Engineer: The target is a HEAT repeat-containing protein from Lishizhenia.

Target sequence: MRSDYTPAEIEAFVLDFRKYRHVKETIGLAKNTEFLKALANIALRTTYPFPEYSTWYLSKVAEAKSYPLHTIQKELLDLYLNHENPGLQRNVLKSLTFCPLIAYKQGEFLDKLFKDLAAAEVKVAVKVHALENLQKFIPNYPELLGEIKQIMEMQQDNFTPAIRARYKAFCKKNKM

Starting minibinder sequence: MSEKKKLLLTILRRAFRRFIILLLKSPGGDDESHEDIVDKLRAFRKVYKKFLKEVEEDLEEEE

A model of the two together, with the target as the first chain:
């Protein structure tokens, strides 16, 4: 397992997305914290395909649950909060779903989760992940349930099956 | 300010905004509106008590 990656090597890895990389290979490389940091760093670029492709790889690492993302969890939060690329935001929020809450920027995270849940233009997949992340706050802050209910019920006439099922499960879990 | 206090302040601001928006929309105050206002005020009070507890704990550590 290599202990360092040059910017050019990471660029080549990301650009080789459809031809030569498998999800299994990416998960195997995720043992290397420097590889994870390199993916998070290249995601800071605004030029396609770096934000989308690098964070897609990170989302697959998170989904596998084989390696903790805690070493880059602050970077993931900063990407979600500050990067405007919609594909990046979707992939990063999905990755954060598989992470526990950490203290770093929790207030800003909470505000953006509510913004994305309420926004009409935000895609359903992002709203599903936003609701899943909001669930993490409820044990300590059940006071948030009223606002979540209001936002979701204002949108319920337009629910796809995915968000309808997720909200039904959310309501059952929280005895709403 | 600690991250926990920042979070509590964020939750306070959201609860207060919801309370104020409802109050401004229902100035005449029928019984249904009053119950909803009281519910939102109770939510705000719960978070406010949590924030005060954090402040009290900080004062105890300084002593």

Analyst: None of these binders has been made or tested, so all structures and binding effects are computed predictions.

Engineer: What is the effect of I11R with R17F on binding?

Analyst: Strongly negative, in the prediction. In the binder's first helix, Ile11 rests against the target's Leu110, Tyr141 and Leu144, while Arg17 has no steady partner. The candidate cannot be placed on the target with confidence, so its contacts are unknown. Putting a charge into that hydrophobic patch is a likely cause, though the replacements are not separated.

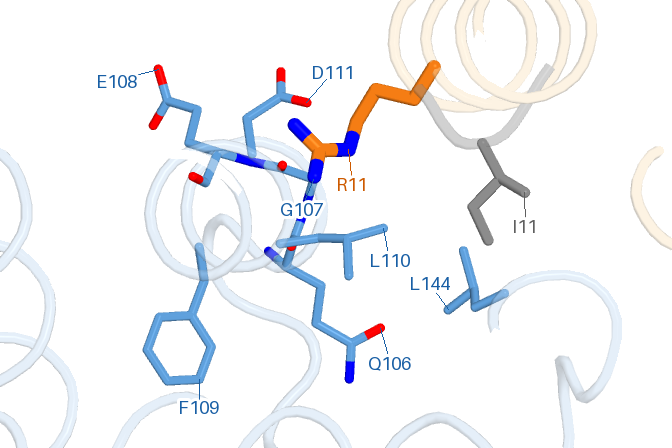
I11R laid onto the earlier pose, with the old side chain gray, the new one orange and target residues, including Leu110 and Leu144, blue. Throughout, dashed lines are the polar contacts of just the one model drawn; some don't hold up in repeat predictions, and the text doesn't count them.

Engineer: Is the candidate with A43T and K50I predicted to be the better binder?

Analyst: No, predicted worse than the start. Both sit in the binder's second helix. Thr43 leans on target Glu143, which alanine only grazes. Lys50, however, forms a salt bridge with that glutamate, hydrogen-bonds to the target's Asn140 backbone and lies against its Tyr141, whereas Ile50 just brushes Glu143. Those losses probably outweigh the added contact.

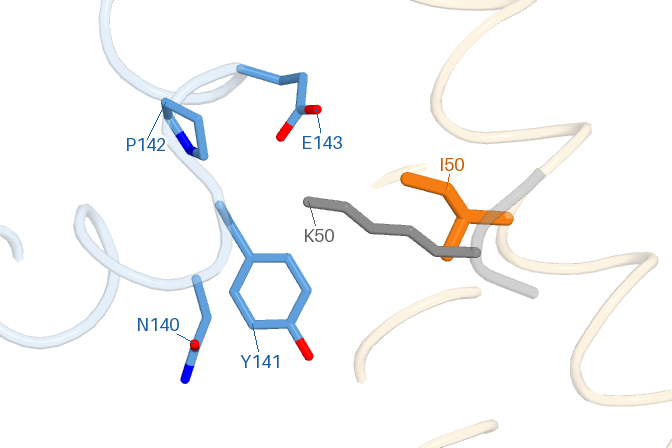
K50I beside target Asn140, Tyr141 and Glu143.

Engineer: After R18F, does the binder bind more or less avidly?

Analyst: Less avidly, the prediction suggests. Arg18, in the binder's first helix, lies against target Glu147 and hydrogen-bonds to target Gln150. Phenylalanine touches both, along with neighbouring Gly146, and binder Ala43 settles against target Glu143, but the hydrogen bond is gone. An uncharged ring seems a poorer match for this polar patch.

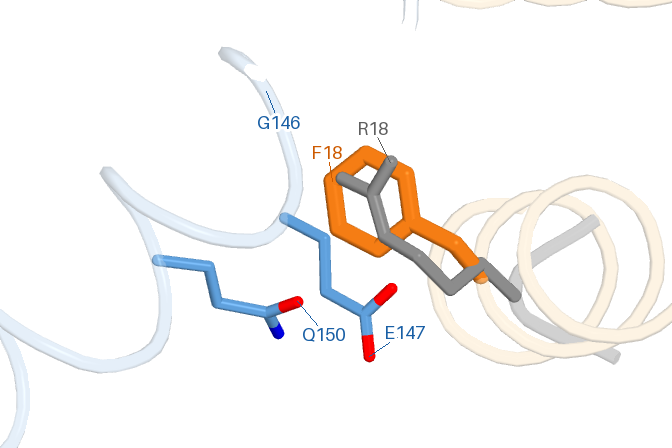
R18F with target Gly146, Glu147 and Gln150.

Engineer: What effect do T10V and R45M have together?

Analyst: A positive one on predicted binding, making this the best design so far. In the binder's first helix, Val10 sits against target Gly107 as threonine does. Position 45, in the second, has no lasting contact either way. Valine swaps a hydroxyl for a methyl, which may suit a close fit against glycine, but the contacts do not explain the gain, and neither replacement can take sole credit.

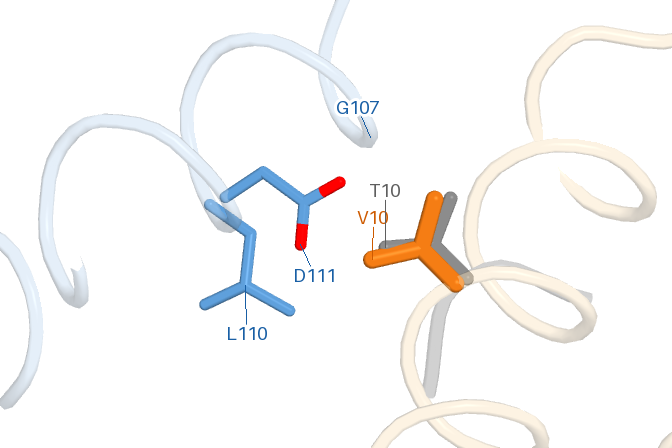
T10V near target Gly107, Leu110 and Asp111.

Engineer: Does adding A43D give a better predicted binder?

Analyst: Yes, predicted better, and it is carried forward. Binder Ala43 hardly reaches target Glu143, while aspartate rests against it. The fuller contact may help, but two acidic side chains would ordinarily repel, so that is only a partial explanation.

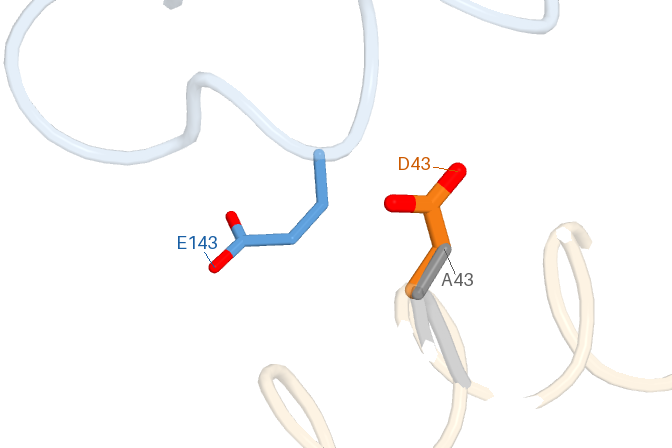
A43D beside target Glu143.

Engineer: With R18Q and V47R, is binding more or less avid?

Analyst: Less avid, as modelled, than in the best design so far. Binder Gln18 keeps the hydrogen bond to target Gln150 but lacks the one Arg18 now makes to the target's Gly146 backbone. In the second helix, Arg47 trades valine's packing against target Glu143 for a salt bridge, and bonds to the target's Asn140 backbone. Other contacts rearrange, with binder Val10 reaching target Leu110 as binder Leu7 leaves it. The new polar links apparently do not cover the losses.

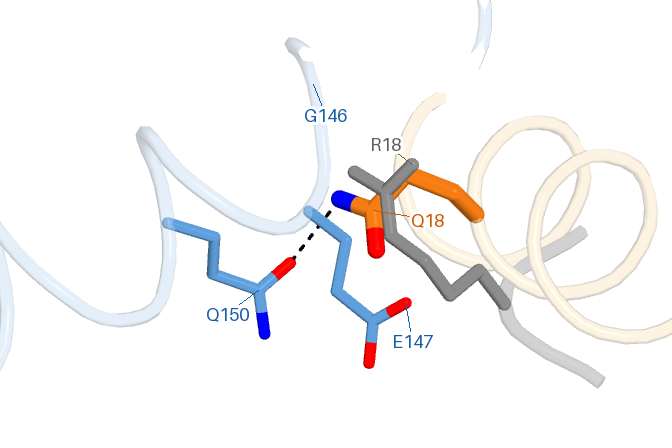
R18Q with target Gly146, Glu147 and Gln150.

Engineer: How do R14W and D43Y affect binding?

Analyst: The computed effect is strongly negative. Arg14, in the binder's first helix, forms salt bridges with the target's Asp111 and Glu147 and lies against its Phe114. Tryptophan hydrogen-bonds to Asp111 and spreads over target Phe114, Lys115, Glu147 and Ile151, but carries no charge. Binder Tyr43 adds a bond to the target's Glu143 backbone, while binder Lys50 loses its bond to target Asn140. The missing salt bridges are a plausible cause, though D43Y may contribute.

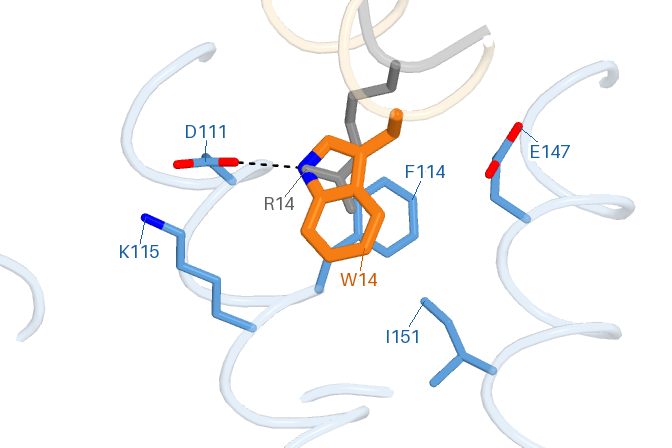
R14W among target Asp111, Phe114, Lys115, Glu147 and Ile151.

Engineer: Is the H34M candidate expected to bind better?

Analyst: No, predicted worse. Neither histidine nor methionine at this second-helix position keeps any contact with the target, so the interface offers no explanation.

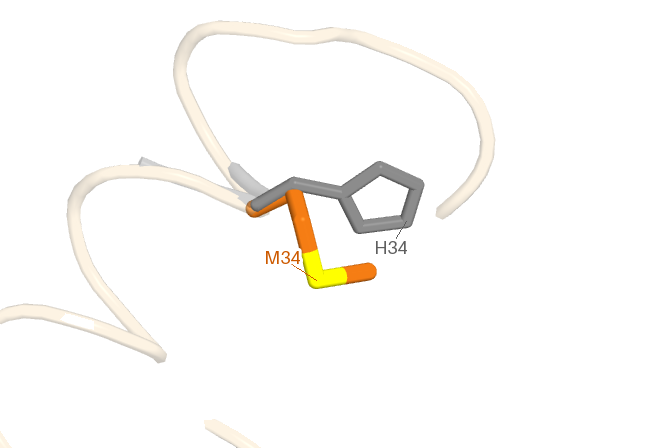
H34M, with no target residue close enough to be drawn.

Engineer: Does I11V make binding more or less avid?

Analyst: Less avid, by the prediction. Binder Val11 still meets the target's Tyr141 and Leu144 but no longer reaches its Leu110. Valine is one carbon smaller than isoleucine, which suggests that this hydrophobic patch needs enough bulk to fill it.

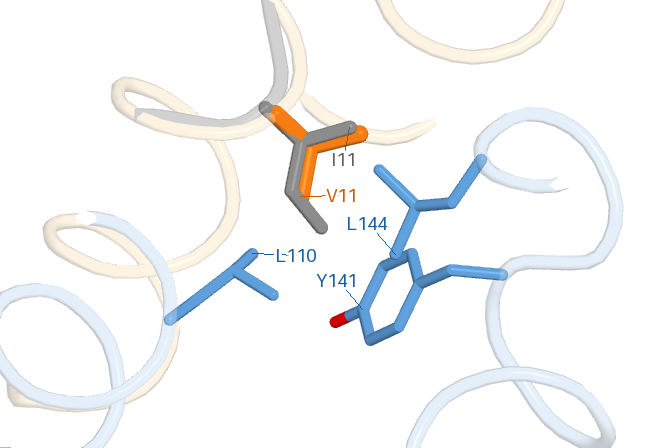
I11V with target Leu110, Tyr141 and Leu144.

Engineer: What is the effect of D43E with K50E?

Analyst: Predicted to be strongly negative. Binder Glu43 touches target Glu143 much as aspartate does. Binder Glu50 loses lysine's salt bridge to that residue and its bond to target Asn140, and only skims target Tyr141. Elsewhere, binder Lys46 takes up a salt bridge with Glu143, and binder Arg18 loses its bond to target Gly146. Reversing a charge beside an acidic surface probably hurts, though its share is not isolated.

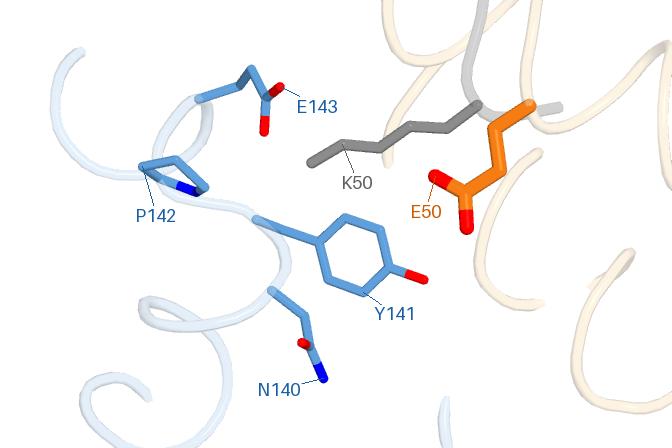
K50E near target Asn140, Tyr141 and Glu143.

Engineer: Is D43S predicted to make a better binder?

Analyst: No, a worse one. Binder Ser43 scarcely reaches target Glu143, much like the original alanine. Both small residues fare worse than aspartate, so reach may matter here.

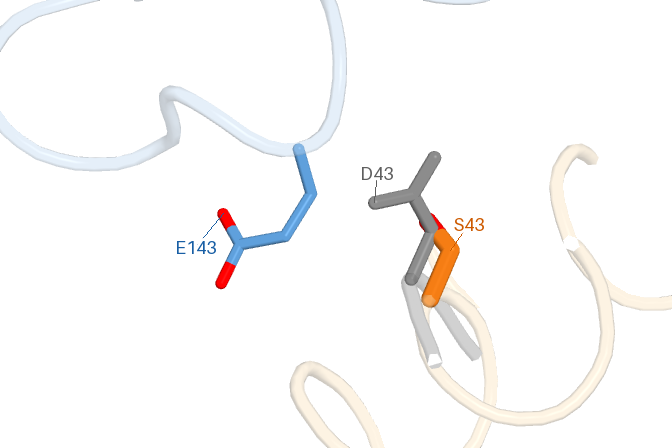
D43S beside target Glu143.

Engineer: After K50R, does the binder hold on more or less avidly?

Analyst: Far less avidly, as computed. Binder Arg50 keeps lysine's interactions with target Asn140, Tyr141 and Glu143. The only loss is the hydrogen bond from binder Arg18 to the target's Gly146 backbone, which hardly explains so large a drop.

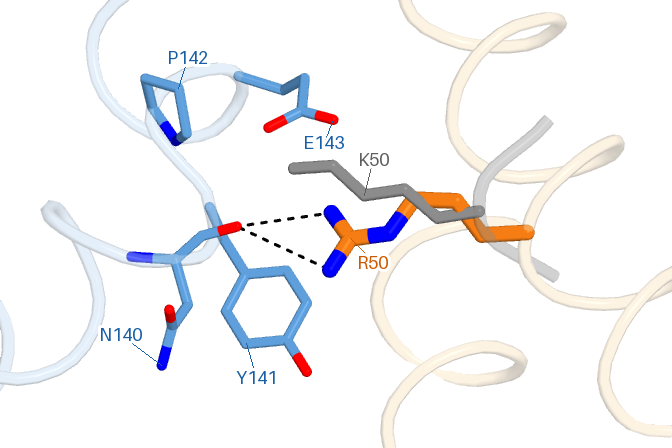
K50R with target Asn140, Tyr141, Pro142 and Glu143.

Engineer: What does R18Q do on its own?

Analyst: Its predicted effect is negative. Binder Gln18 keeps contact only with target Glu147, giving up arginine's hydrogen bonds to the target's Gly146 backbone and Gln150. Together with R18F, this suggests that arginine's length, charge and hydrogen bonding all suit the site.

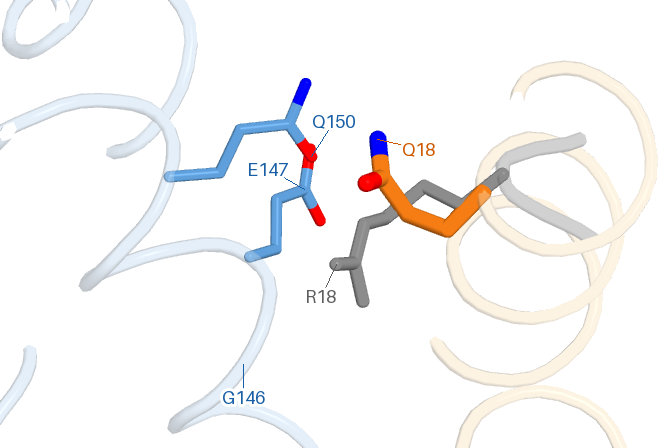
R18Q near target Gly146, Glu147 and Gln150.

Engineer: Is the candidate with E3L and L8G predicted to bind better?

Analyst: No, predicted far worse. Early in the binder's first helix, Glu3 touches target Ala103 and bonds to the target's Lys105 backbone, while binder Leu8 lies against target Tyr141. Neither new residue holds a contact. The pose shifts, and binder Leu7 loses target Gly107, Leu110 and Phe137. Glycine may also loosen the helix, but either replacement could be responsible.

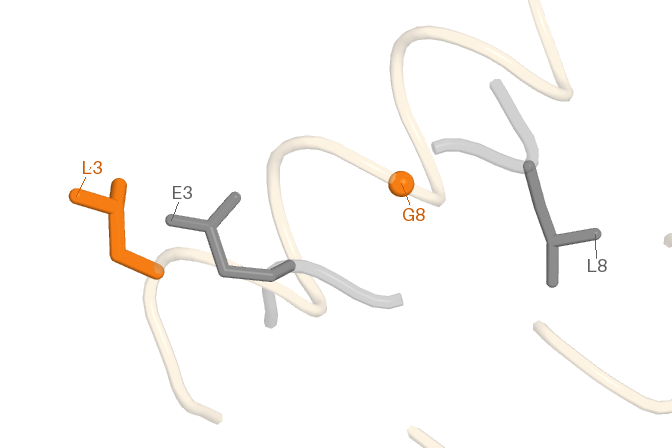
E3L and L8G, with the old binder laid onto the new pose and no target residue close enough to be drawn.

Engineer: After A15L, is binding more or less avid?

Analyst: More avid, the prediction indicates, and this becomes the best design so far. In the binder's first helix, Ala15 has no steady partner, whereas leucine reaches target Glu143. Binder Lys46 loses its contact with that glutamate, and binder Lys50 its salt bridge. Leucine may more than compensate by covering the glutamate's nonpolar carbons.

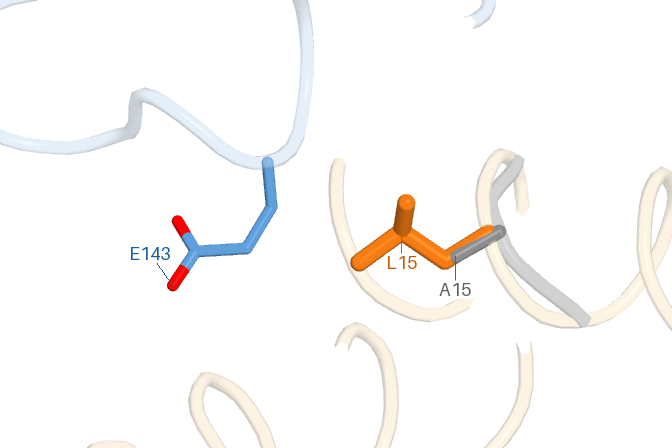
A15L beside target Glu143.

Engineer: What is the effect of E61A?

Analyst: Neutral, as predicted. Near the end of the binder's second helix, neither residue engages the target, so Glu61 stays.

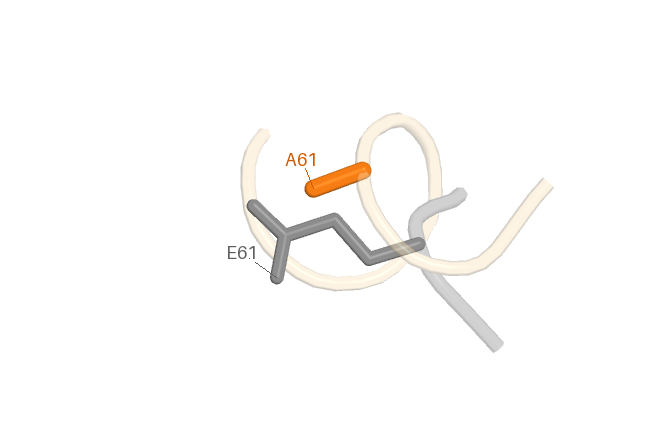
E61A, with no target residue near enough to be drawn.

Engineer: With Leu15 in the binder, is K50R predicted to bind better?

Analyst: No, predicted comparable, so lysine stays. Binder Arg50 keeps the bond to the target's Asn140 backbone and adds contact with its Tyr141. The same replacement is very costly without Leu15, so its effect appears to depend on the surrounding design.

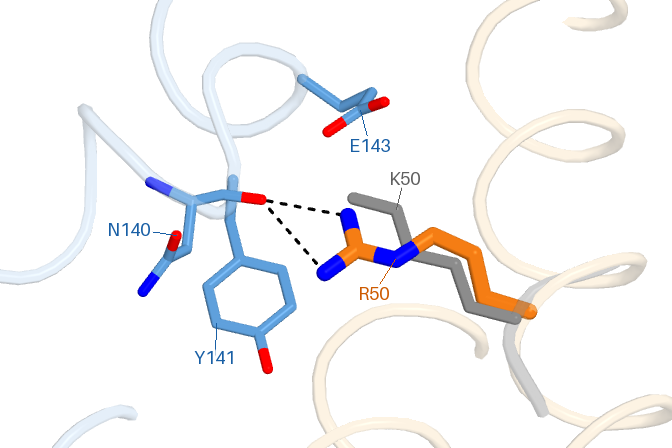
K50R with target Asn140, Tyr141 and Glu143.

Engineer: Which design is best overall?

Analyst: The one carrying T10V, A15L, A43D and R45M. It is predicted to bind far better than the start, with a confidently modelled interface.

Final sequence: MSEKKKLLLVILRRLFRRFIILLLKSPGGDDESHEDIVDKLRDFMKVYKKFLKEVEEDLEEEE

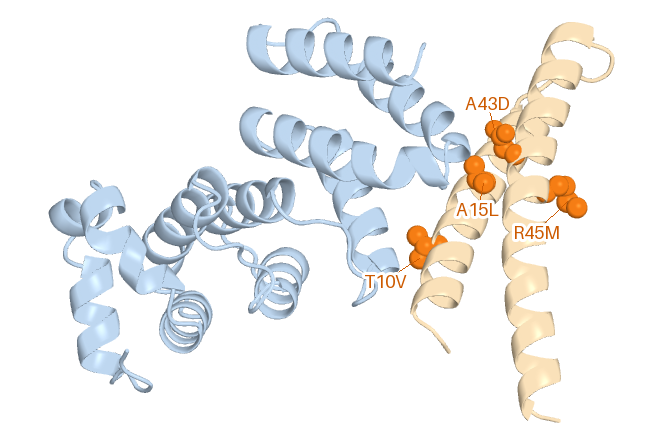
The final complex, with the target pale blue, the binder pale orange and side chains that differ from the start as orange spheres.

Engineer: What does this target want from a binder?

Analyst: The predictions favor a first helix that pairs hydrophobic packing with positive charge. Binder Leu7, Leu8 and Ile11 cover the patch formed by target Leu110, Phe137, Tyr141 and Leu144. Binder Val10 fits against target Gly107, and binder Glu3 holds the target's loop at Lys105. The binder's Arg13, Arg14 and Arg17 supply salt bridges to the acidic pair of target Asp111 and Glu147, while its Arg18 hydrogen-bonds to target Gln150.

Around target Glu143, they favor side chains long enough to make contact, namely binder Leu15, Asp43 and Val47, with binder Lys50 donating a hydrogen bond to the target's Asn140 backbone. They disfavor shrinking binder Ile11 or Asp43, swapping Arg18 for phenylalanine or glutamine and, for unclear reasons, H34M. Less certainly, since the evidence comes from paired replacements, they argue against a charge at binder position 11, tryptophan at 14, an acidic or hydrophobic residue at 50, and giving up Glu3 and Leu8 together.